# Nanobody substitutions against NrdR

The target is the bacterial transcriptional repressor NrdR: MNCPYCSHGEQKVLDSRPARDGDAIRRRRECEGCGRRFTTFEEPEKPRLYVIKSDGSRQLFDREKLLNSLLLACGKRPVTAERLEAAVVNIERDLMDGAELEVSSSDIGEKAMDELFELDSIAYIRYSSVYRAFDCPGDFAEIVRRMQKDARKKRATVV

The starting nanobody, numbered sequentially, is: QVQLQESGGGLVQAGGSLRLSCAASGSTSGLNIMDWDRQAPGKQRELVATIVGDVFTAYADSVKGRFTISRDNAKNTVYLQMNSLKPEDTAVYYCNAFEGTDWEYFKSYWGQGTQVTVSS

The predicted pose of the binder on its target:
């Protein structure tokens, strides 16, 4: 790397130690051009996750946007913000474990519905109705059928 | 945008009935979820009833069997029929509508509220 003092491209590493609770490696370096010493931190590159929207446009995945949608769907429901944050972490992890770092908007929606189904049946219904209406307008009958099937299993109430 | 106007609140004796209305105006075609909420003085706002599309309804346990939510799409109006009213039902009742533009974004709209007072 370029020395921050003289821009020479060669250094020797004098010391390497864990840093930031094991998330980085702290290295002490000496420039072979000017002899000055400096410190660097080495971290794993975090992969970027992109969302392919229904109109074909592409945007970077933003966990705060997903969290805000779940918070709204669970508004006034007995679901804590901590549980919703954990659900977002689970969704993001599942998407990143896939073979590709580009995911469809529908993949995110399906995973969010799966998480909400385990958290609160009314929040699940609310999220599903908005998501399905956005991706597949008028397919409300399929949402109802799935809920009636799953409500028998969980004894969830749908009036 | 969307504007919500509640009406039908008032003073009623215990055991009586009221029908609340929430008229929606503006760009209403994307409103798939309509809620009635209430807030009593000094208490948190609570969900009373929700209607999803034309067919799904759910109710708070405290009002189940006494309140009925319904929707008239021709009038863009949501109703709350409140029967067998109790003094505990005294609150400001709010209409709340939701629209989604993406899996990651919902927007909600609130009415101004209508007072319901149930005397013993």
């Amino acid at each position: 790397m370029n020395c921050p003092y003289c821009s020479h491209g060669e250094q020797k590493v004098l010391d390497s130690r864990p840093a930031r609770d094991g998330d980085a490696i702290r290295r002490r370096r000496e420039c072979e051009g000017c002899g000055r010493r400096f410190t660097t931190f080495e971290e794993p590159e975090k992969p970027r996750l992109y969302v392919i929207k229904s109109d074909g446009s592409r945007q970077l995945f933003d966990r705060e946007k997903l969290l805000n949608s779940l918070l709204l769907a669970c508004g006034k429901r007995p679901v804590t913000a901590e549980r919703l944050e954990a659900a977002v972490v689970n969704i993001e992890r599942d998407l990143m474990d896939g073979a590709e770092l580009e995911v469809s908007s529908s993949d995110i929606g399906e995973k969010a519905m799966d998480e909400l189904f385990e958290l609160d049946s009314i929040a699940y219904i609310r999220y599903s109705s908005v998501y399905r209406a956005f991706d597949c307008p008028g397919d409300f009958a399929e949402i109802v059928r799935r809920m009636q099937k799953d409500a028998r299993k969980k004894r969830a109430t749908v009036v | 945008q969307v504007q919500l106007q509640e009406s039908g609140g008032g003073l009623v004796q215990a055991g009586g009935s009221l029908r609340l209305s929430c008229a929606a105006s503006g760009s209403t075609s994307g409103l798939n979820i309509m809620d009635w909420d209430r807030q009593a003085p000094g208490k948190q706002r609570e969900l009373v009833a929700t209607i999803v599309g034309d067919v799904f309804t759910a109710y708070a346990d405290s009002v189940k069997g006494r309140f009925t939510i319904s929707r008239d799409n021709a009038k863009n109006t949501v109703y709350l029929q409140m029967n067998s009213l109790k003094p505990e039902d005294t609150a400001v009742y709010y209409c709340n509508a939701f629209e989604g533009t993406d899996w990651e974004y919902f927007k909600s709209y609130w009415g101004q509220g209508t007072q319901v007072t149930v005397s013993s």

All structures and binding effects here are computed, and none has been measured.

## CDR1 and the target's S129

What does N32H do to a binder asparagine that hydrogen-bonds to the target's S129? It is predicted to be neutral, and the starting design stays. Histidine only grazes S129, suggesting that those hydrogen bonds contribute little.

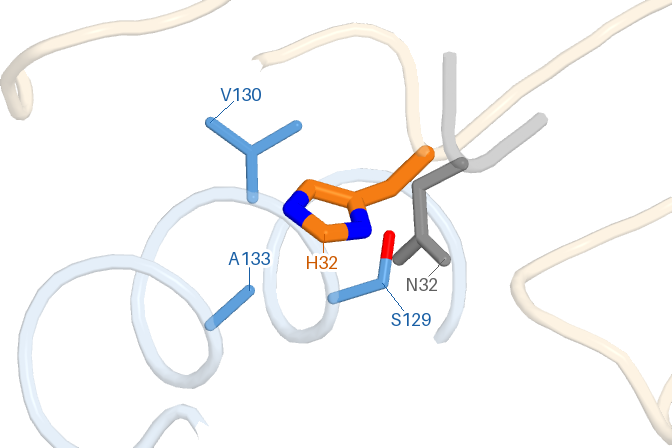
N32H near target S129, V130 and A133, with the old side chain gray, the new one orange and target residues blue. Throughout, dashed lines are the polar contacts of just the one model drawn; some don't hold up in repeat predictions, and the text doesn't count them.

## CDR3 along the target's helices

What about G100F, where glycine only brushes the target's V130 and F134? This variant is predicted to bind more tightly and becomes the best design so far. The ring packs against target Y127 and V130, probably burying enough nonpolar surface to outweigh a lost salt bridge between binder D102 and target K53.

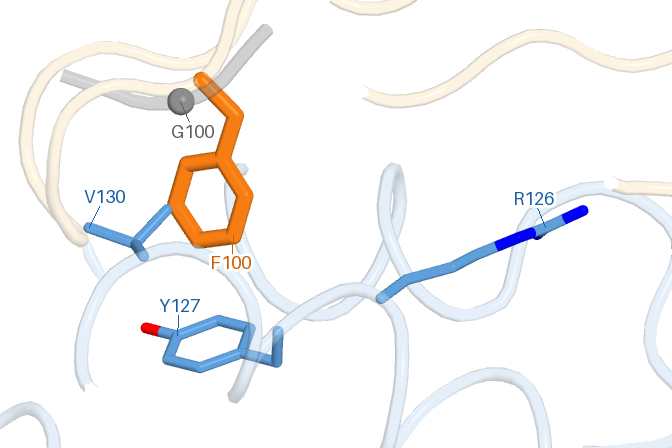
G100F with target R126, Y127 and V130.

How does F98M/T101K fare, when F98 lightly touches target L72 and K76, and T101 grazes V130? The pair ranks higher and is carried forward. Both new side chains make only slight contact, but binder W103 now packs on target Y127 and hydrogen-bonds to the backbone of S105. The benefit may be indirect and cannot be assigned to either substitution.

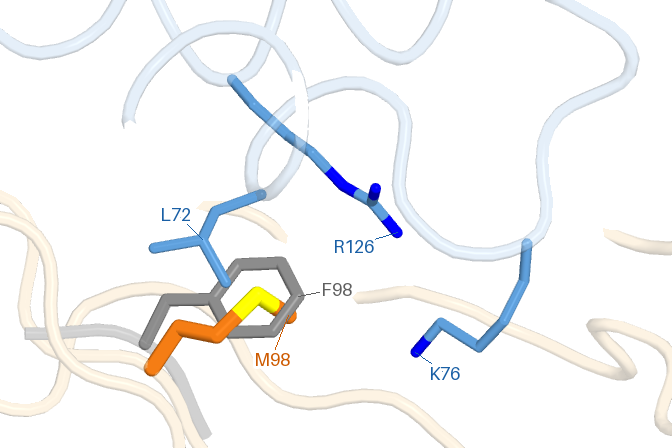
F98M with target L72, K76 and R126.

What follows from D54S/D102G/F106M, where D54 has no steady contact, D102 skims target V130 and Y131, and F106 rests on S69, L72 and A73? The trio is predicted to strengthen binding and becomes the best design so far. Binder S54 remains free, G102 lies lightly against the target, and M106 packs on N68, S69 and L72. Binder M98 gains packing on L72, F100 on S69, and T50 hydrogen-bonds to R126. Smaller or more flexible residues may let CDR3 settle differently, though no substitution is isolated.

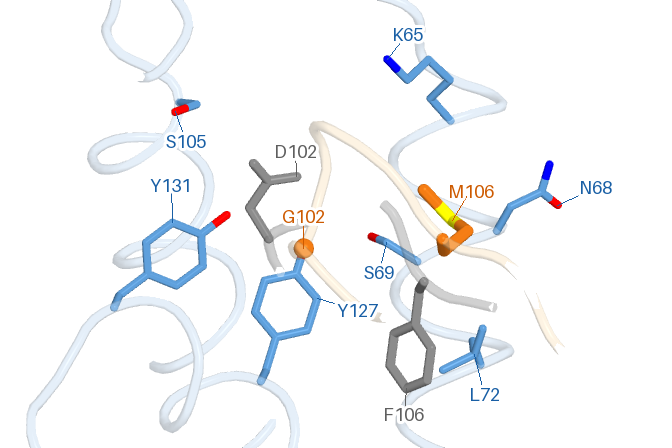
F106M and D102G with target K65, N68, S69, L72, S105, Y127 and Y131.

What happens with E104A, given that the glutamate packs on target K53 and hydrogen-bonds to S54 and S105? Binding is predicted to weaken sharply. Alanine packs on K65 instead, and binder F100 loses its packing on S69, L72 and Y127. The glutamate's polar contacts probably help hold the whole loop in place.

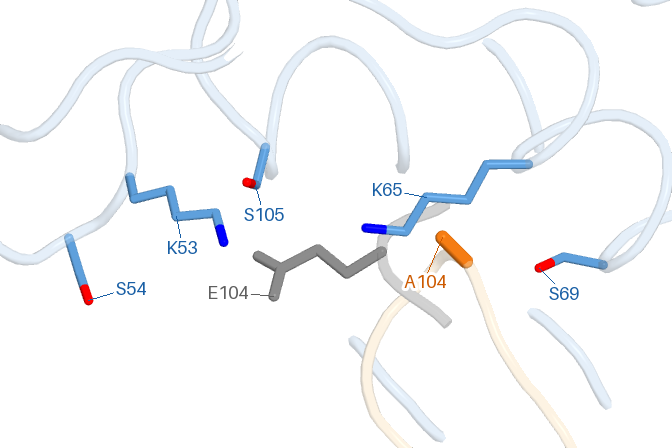
E104A with target K53, S54, K65, S69 and S105.

And F100G/E104M, which changes that glutamate along with the ring now lying on target S69, L72, R126, Y127 and V130? It ranks far lower. The pose shifts, G100 barely reaches V130, and M104 lies on D62, K65 and L66. Methionine cannot reproduce the glutamate's side-chain hydrogen bonds and glycine leaves the ring's patch bare, so both may contribute.

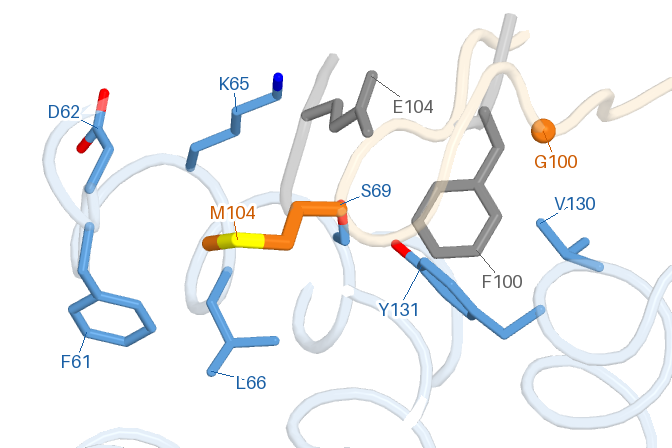
E104M and F100G with target F61, D62, K65, L66, S69, V130 and Y131.

## CDR2 and CDR3 around the target's Y127

How does V55Y/F100R do, replacing the same ring and a valine that grazes target F134? The pair is predicted to be severely damaging. No reliable pose emerges, so contacts cannot explain the result. Arginine plausibly suits a largely nonpolar patch beside target R126 poorly, but the tyrosine may share responsibility.

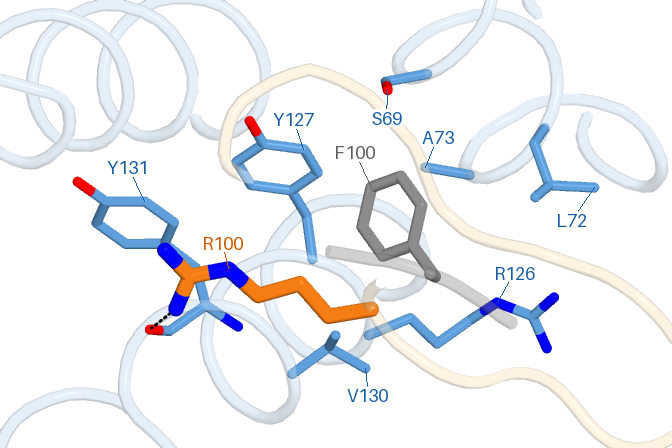
F100R with target S69, L72, A73, R126, Y127, V130 and Y131.

What of V52T/W103D/M106L, where V52 lies on target R126, W103 sits among V51, Q59, F61, D62, K65, L66 and I108, and M106 covers N68, S69 and L72? This variant is predicted to bind much more weakly, and its placement is uncertain. A small, charged aspartate in the tryptophan's mostly hydrophobic pocket is the likeliest cause, though the other substitutions are not tested alone.

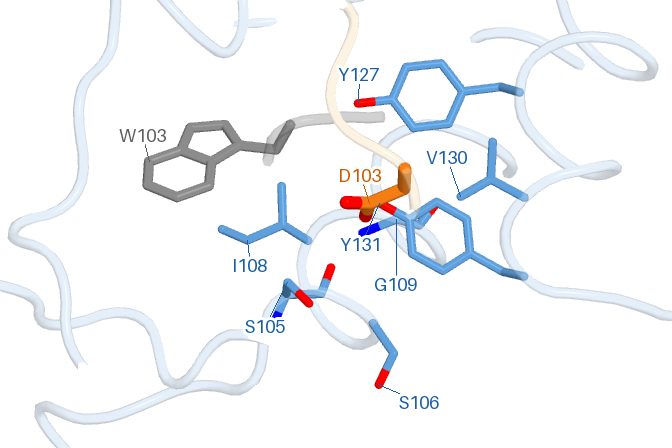
W103D, overlaid on the earlier design's pose, with target S105, S106, I108, G109, Y127, V130 and Y131.

What does W103F alone do in that pocket, where tryptophan also hydrogen-bonds to the backbone of target D62? It ranks far below the best design so far. Phenylalanine still packs on V51, F61, K65, L66 and I108, but loses Q59 and D62, including the hydrogen bond. The pocket seems to favor tryptophan's larger ring, and perhaps its NH donor.

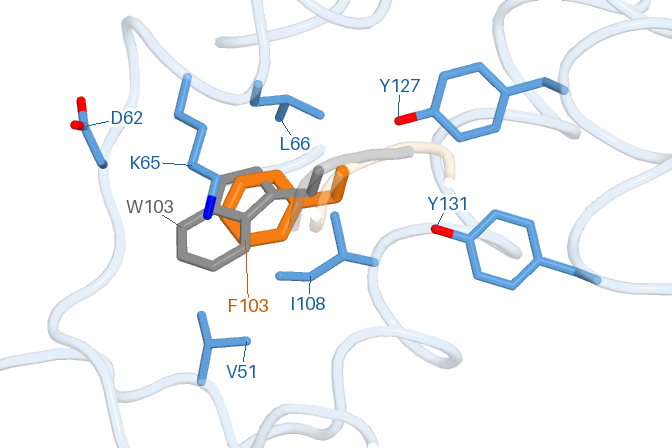
W103F with target V51, D62, K65, L66, I108, Y127 and Y131.

How does E99K/F100G/K101R compare, when E99 has no steady contact, F100 spans target L72, Y127 and their neighbors, and K101 brushes V130 and Y131? The combination is predicted to be strongly deleterious. K99 and G100 only graze V130, R101 finds no steady partner, and binder W103 loses contact with V51 and Q59. Removing the ring probably costs more than new contacts at binder N32 return.

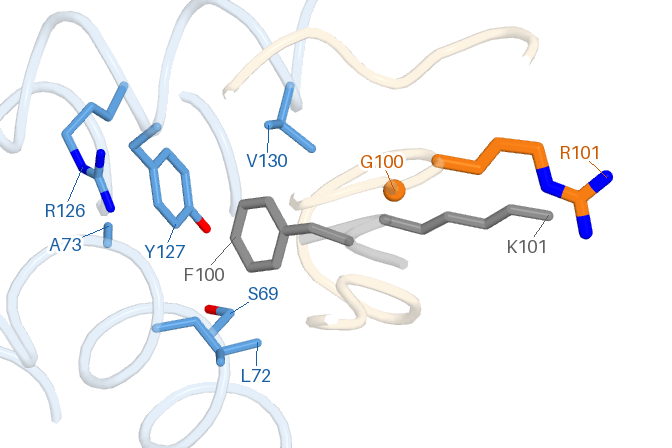
F100G and K101R with target S69, L72, A73, R126, Y127 and V130.

What if F100G/K101R changes the same two contact residues while E99 stays? Predicted binding is again much weaker, so E99K is not needed for the loss. R101 only skims target S54, V130 and Y131, and binder T50 loses its hydrogen bond to R126. The missing ring is the likelier cause, since adding it was predicted to help.

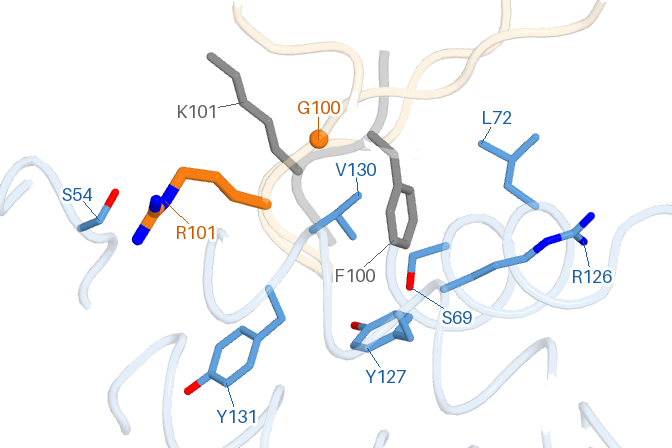
F100G and K101R with target S54, S69, L72, R126, Y127, V130 and Y131.

What about F100H, which puts a different ring on the patch running from target S69 to V130? The variant ranks far lower. Histidine packs on Y127 and V130 and hydrogen-bonds to the Y127 backbone, but gives up S69, L72 and R126, while binder W103 loses Q59 and D62. A smaller, more polar ring apparently fills this site less well.

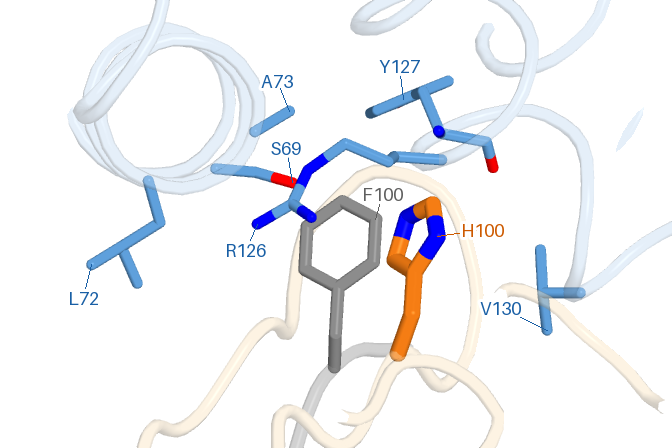
F100H with target S69, L72, A73, R126, Y127 and V130.

## CDR1 and the target's R126

What does D35L do where the binder's aspartate forms a salt bridge with target R126? It is predicted to weaken binding greatly, and no dependable pose is found. Leucine cannot pair with arginine, so it may leave that charge unbalanced at the interface.

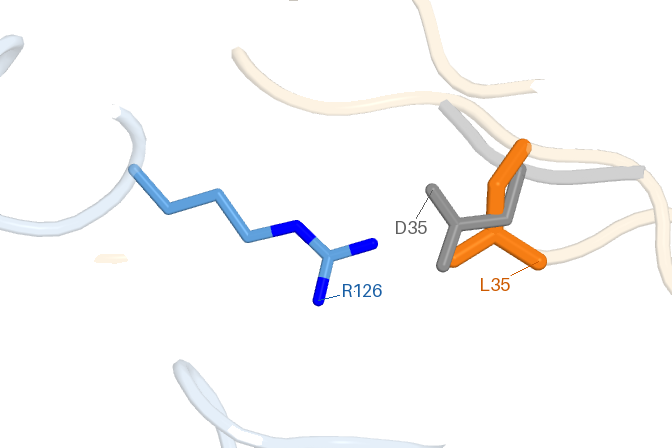
D35L, overlaid on the earlier design's pose, with target R126.

## The CDR3 tip and CDR2

How does W103Q/E104N/M106Q fare, replacing the pocket tryptophan, the glutamate bonded to target S54 and S105, and the methionine on L72? These amides are predicted to be highly damaging, and the complex cannot be modelled with confidence. Their effects cannot be separated, but the result fits the losses from changing W103 or E104 alone.

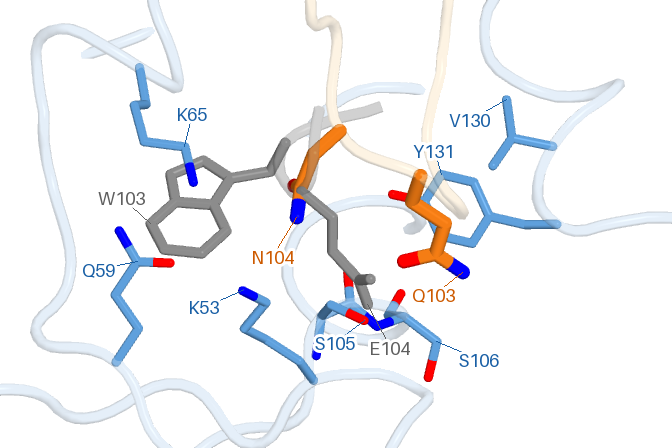
W103Q and E104N, overlaid on the earlier design's pose, with target K53, Q59, K65, S105, S106, V130 and Y131.

What comes of A58T/G102N, where A58 packs on target I122 and G102 lightly touches S69, Y127, V130 and Y131? The pair is predicted to bind far more weakly. T58 only grazes I122, N102 skims S105, V130 and Y131, and binder F100 loses S69 and R126, although E104 gains a salt bridge to target K53. Either larger side chain might disturb a close fit.

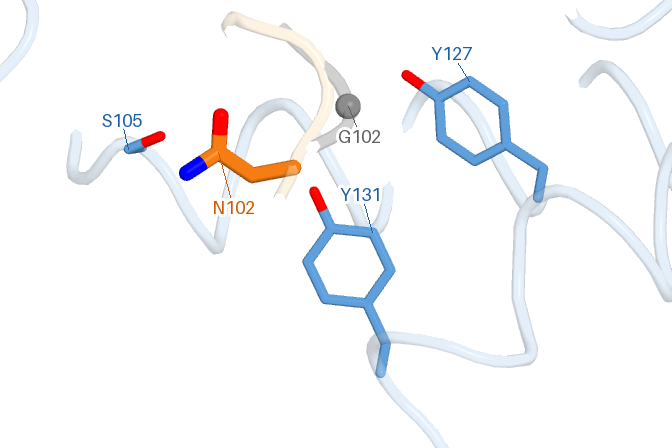
G102N with target S105, Y127 and Y131.

## What NrdR wants from a binder

The best design overall carries D54S/F98M/G100F/T101K/D102G/F106M and ranks far above the start, with a confidently predicted interface. Its sequence is: QVQLQESGGGLVQAGGSLRLSCAASGSTSGLNIMDWDRQAPGKQRELVATIVGSVFTAYADSVKGRFTISRDNAKNTVYLQMNSLKPEDTAVYYCNAMEFKGWEYMKSYWGQGTQVTVSS

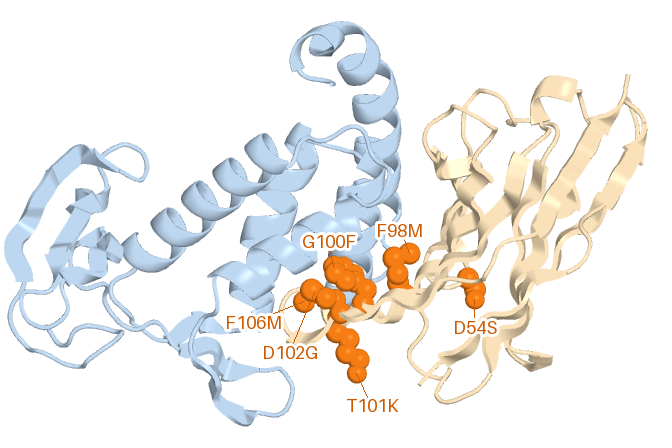
The final complex, with the target pale blue, the binder pale orange and side chains that differ from the start as orange spheres.

The predictions favor an interface led by CDR3: phenylalanine at 100 across target L72, Y127 and V130, tryptophan at 103 in the pocket of V51, F61, L66 and I108, and glutamate at 104 hydrogen-bonding to target S54 and S105. In CDR1, they favor aspartate at 35 paired with target R126.

Methionines at 98 and 106 beside target L72, and the small A58 and G102, also suit the models, but were tested only in combinations. Binder F56 on target I125 and F140, and D37 and L47 on K76, add contacts whose importance is untested.

The predictions argue against smaller or polar residues at 100 and 103, and against nonpolar replacements for the acids at 35 and 104.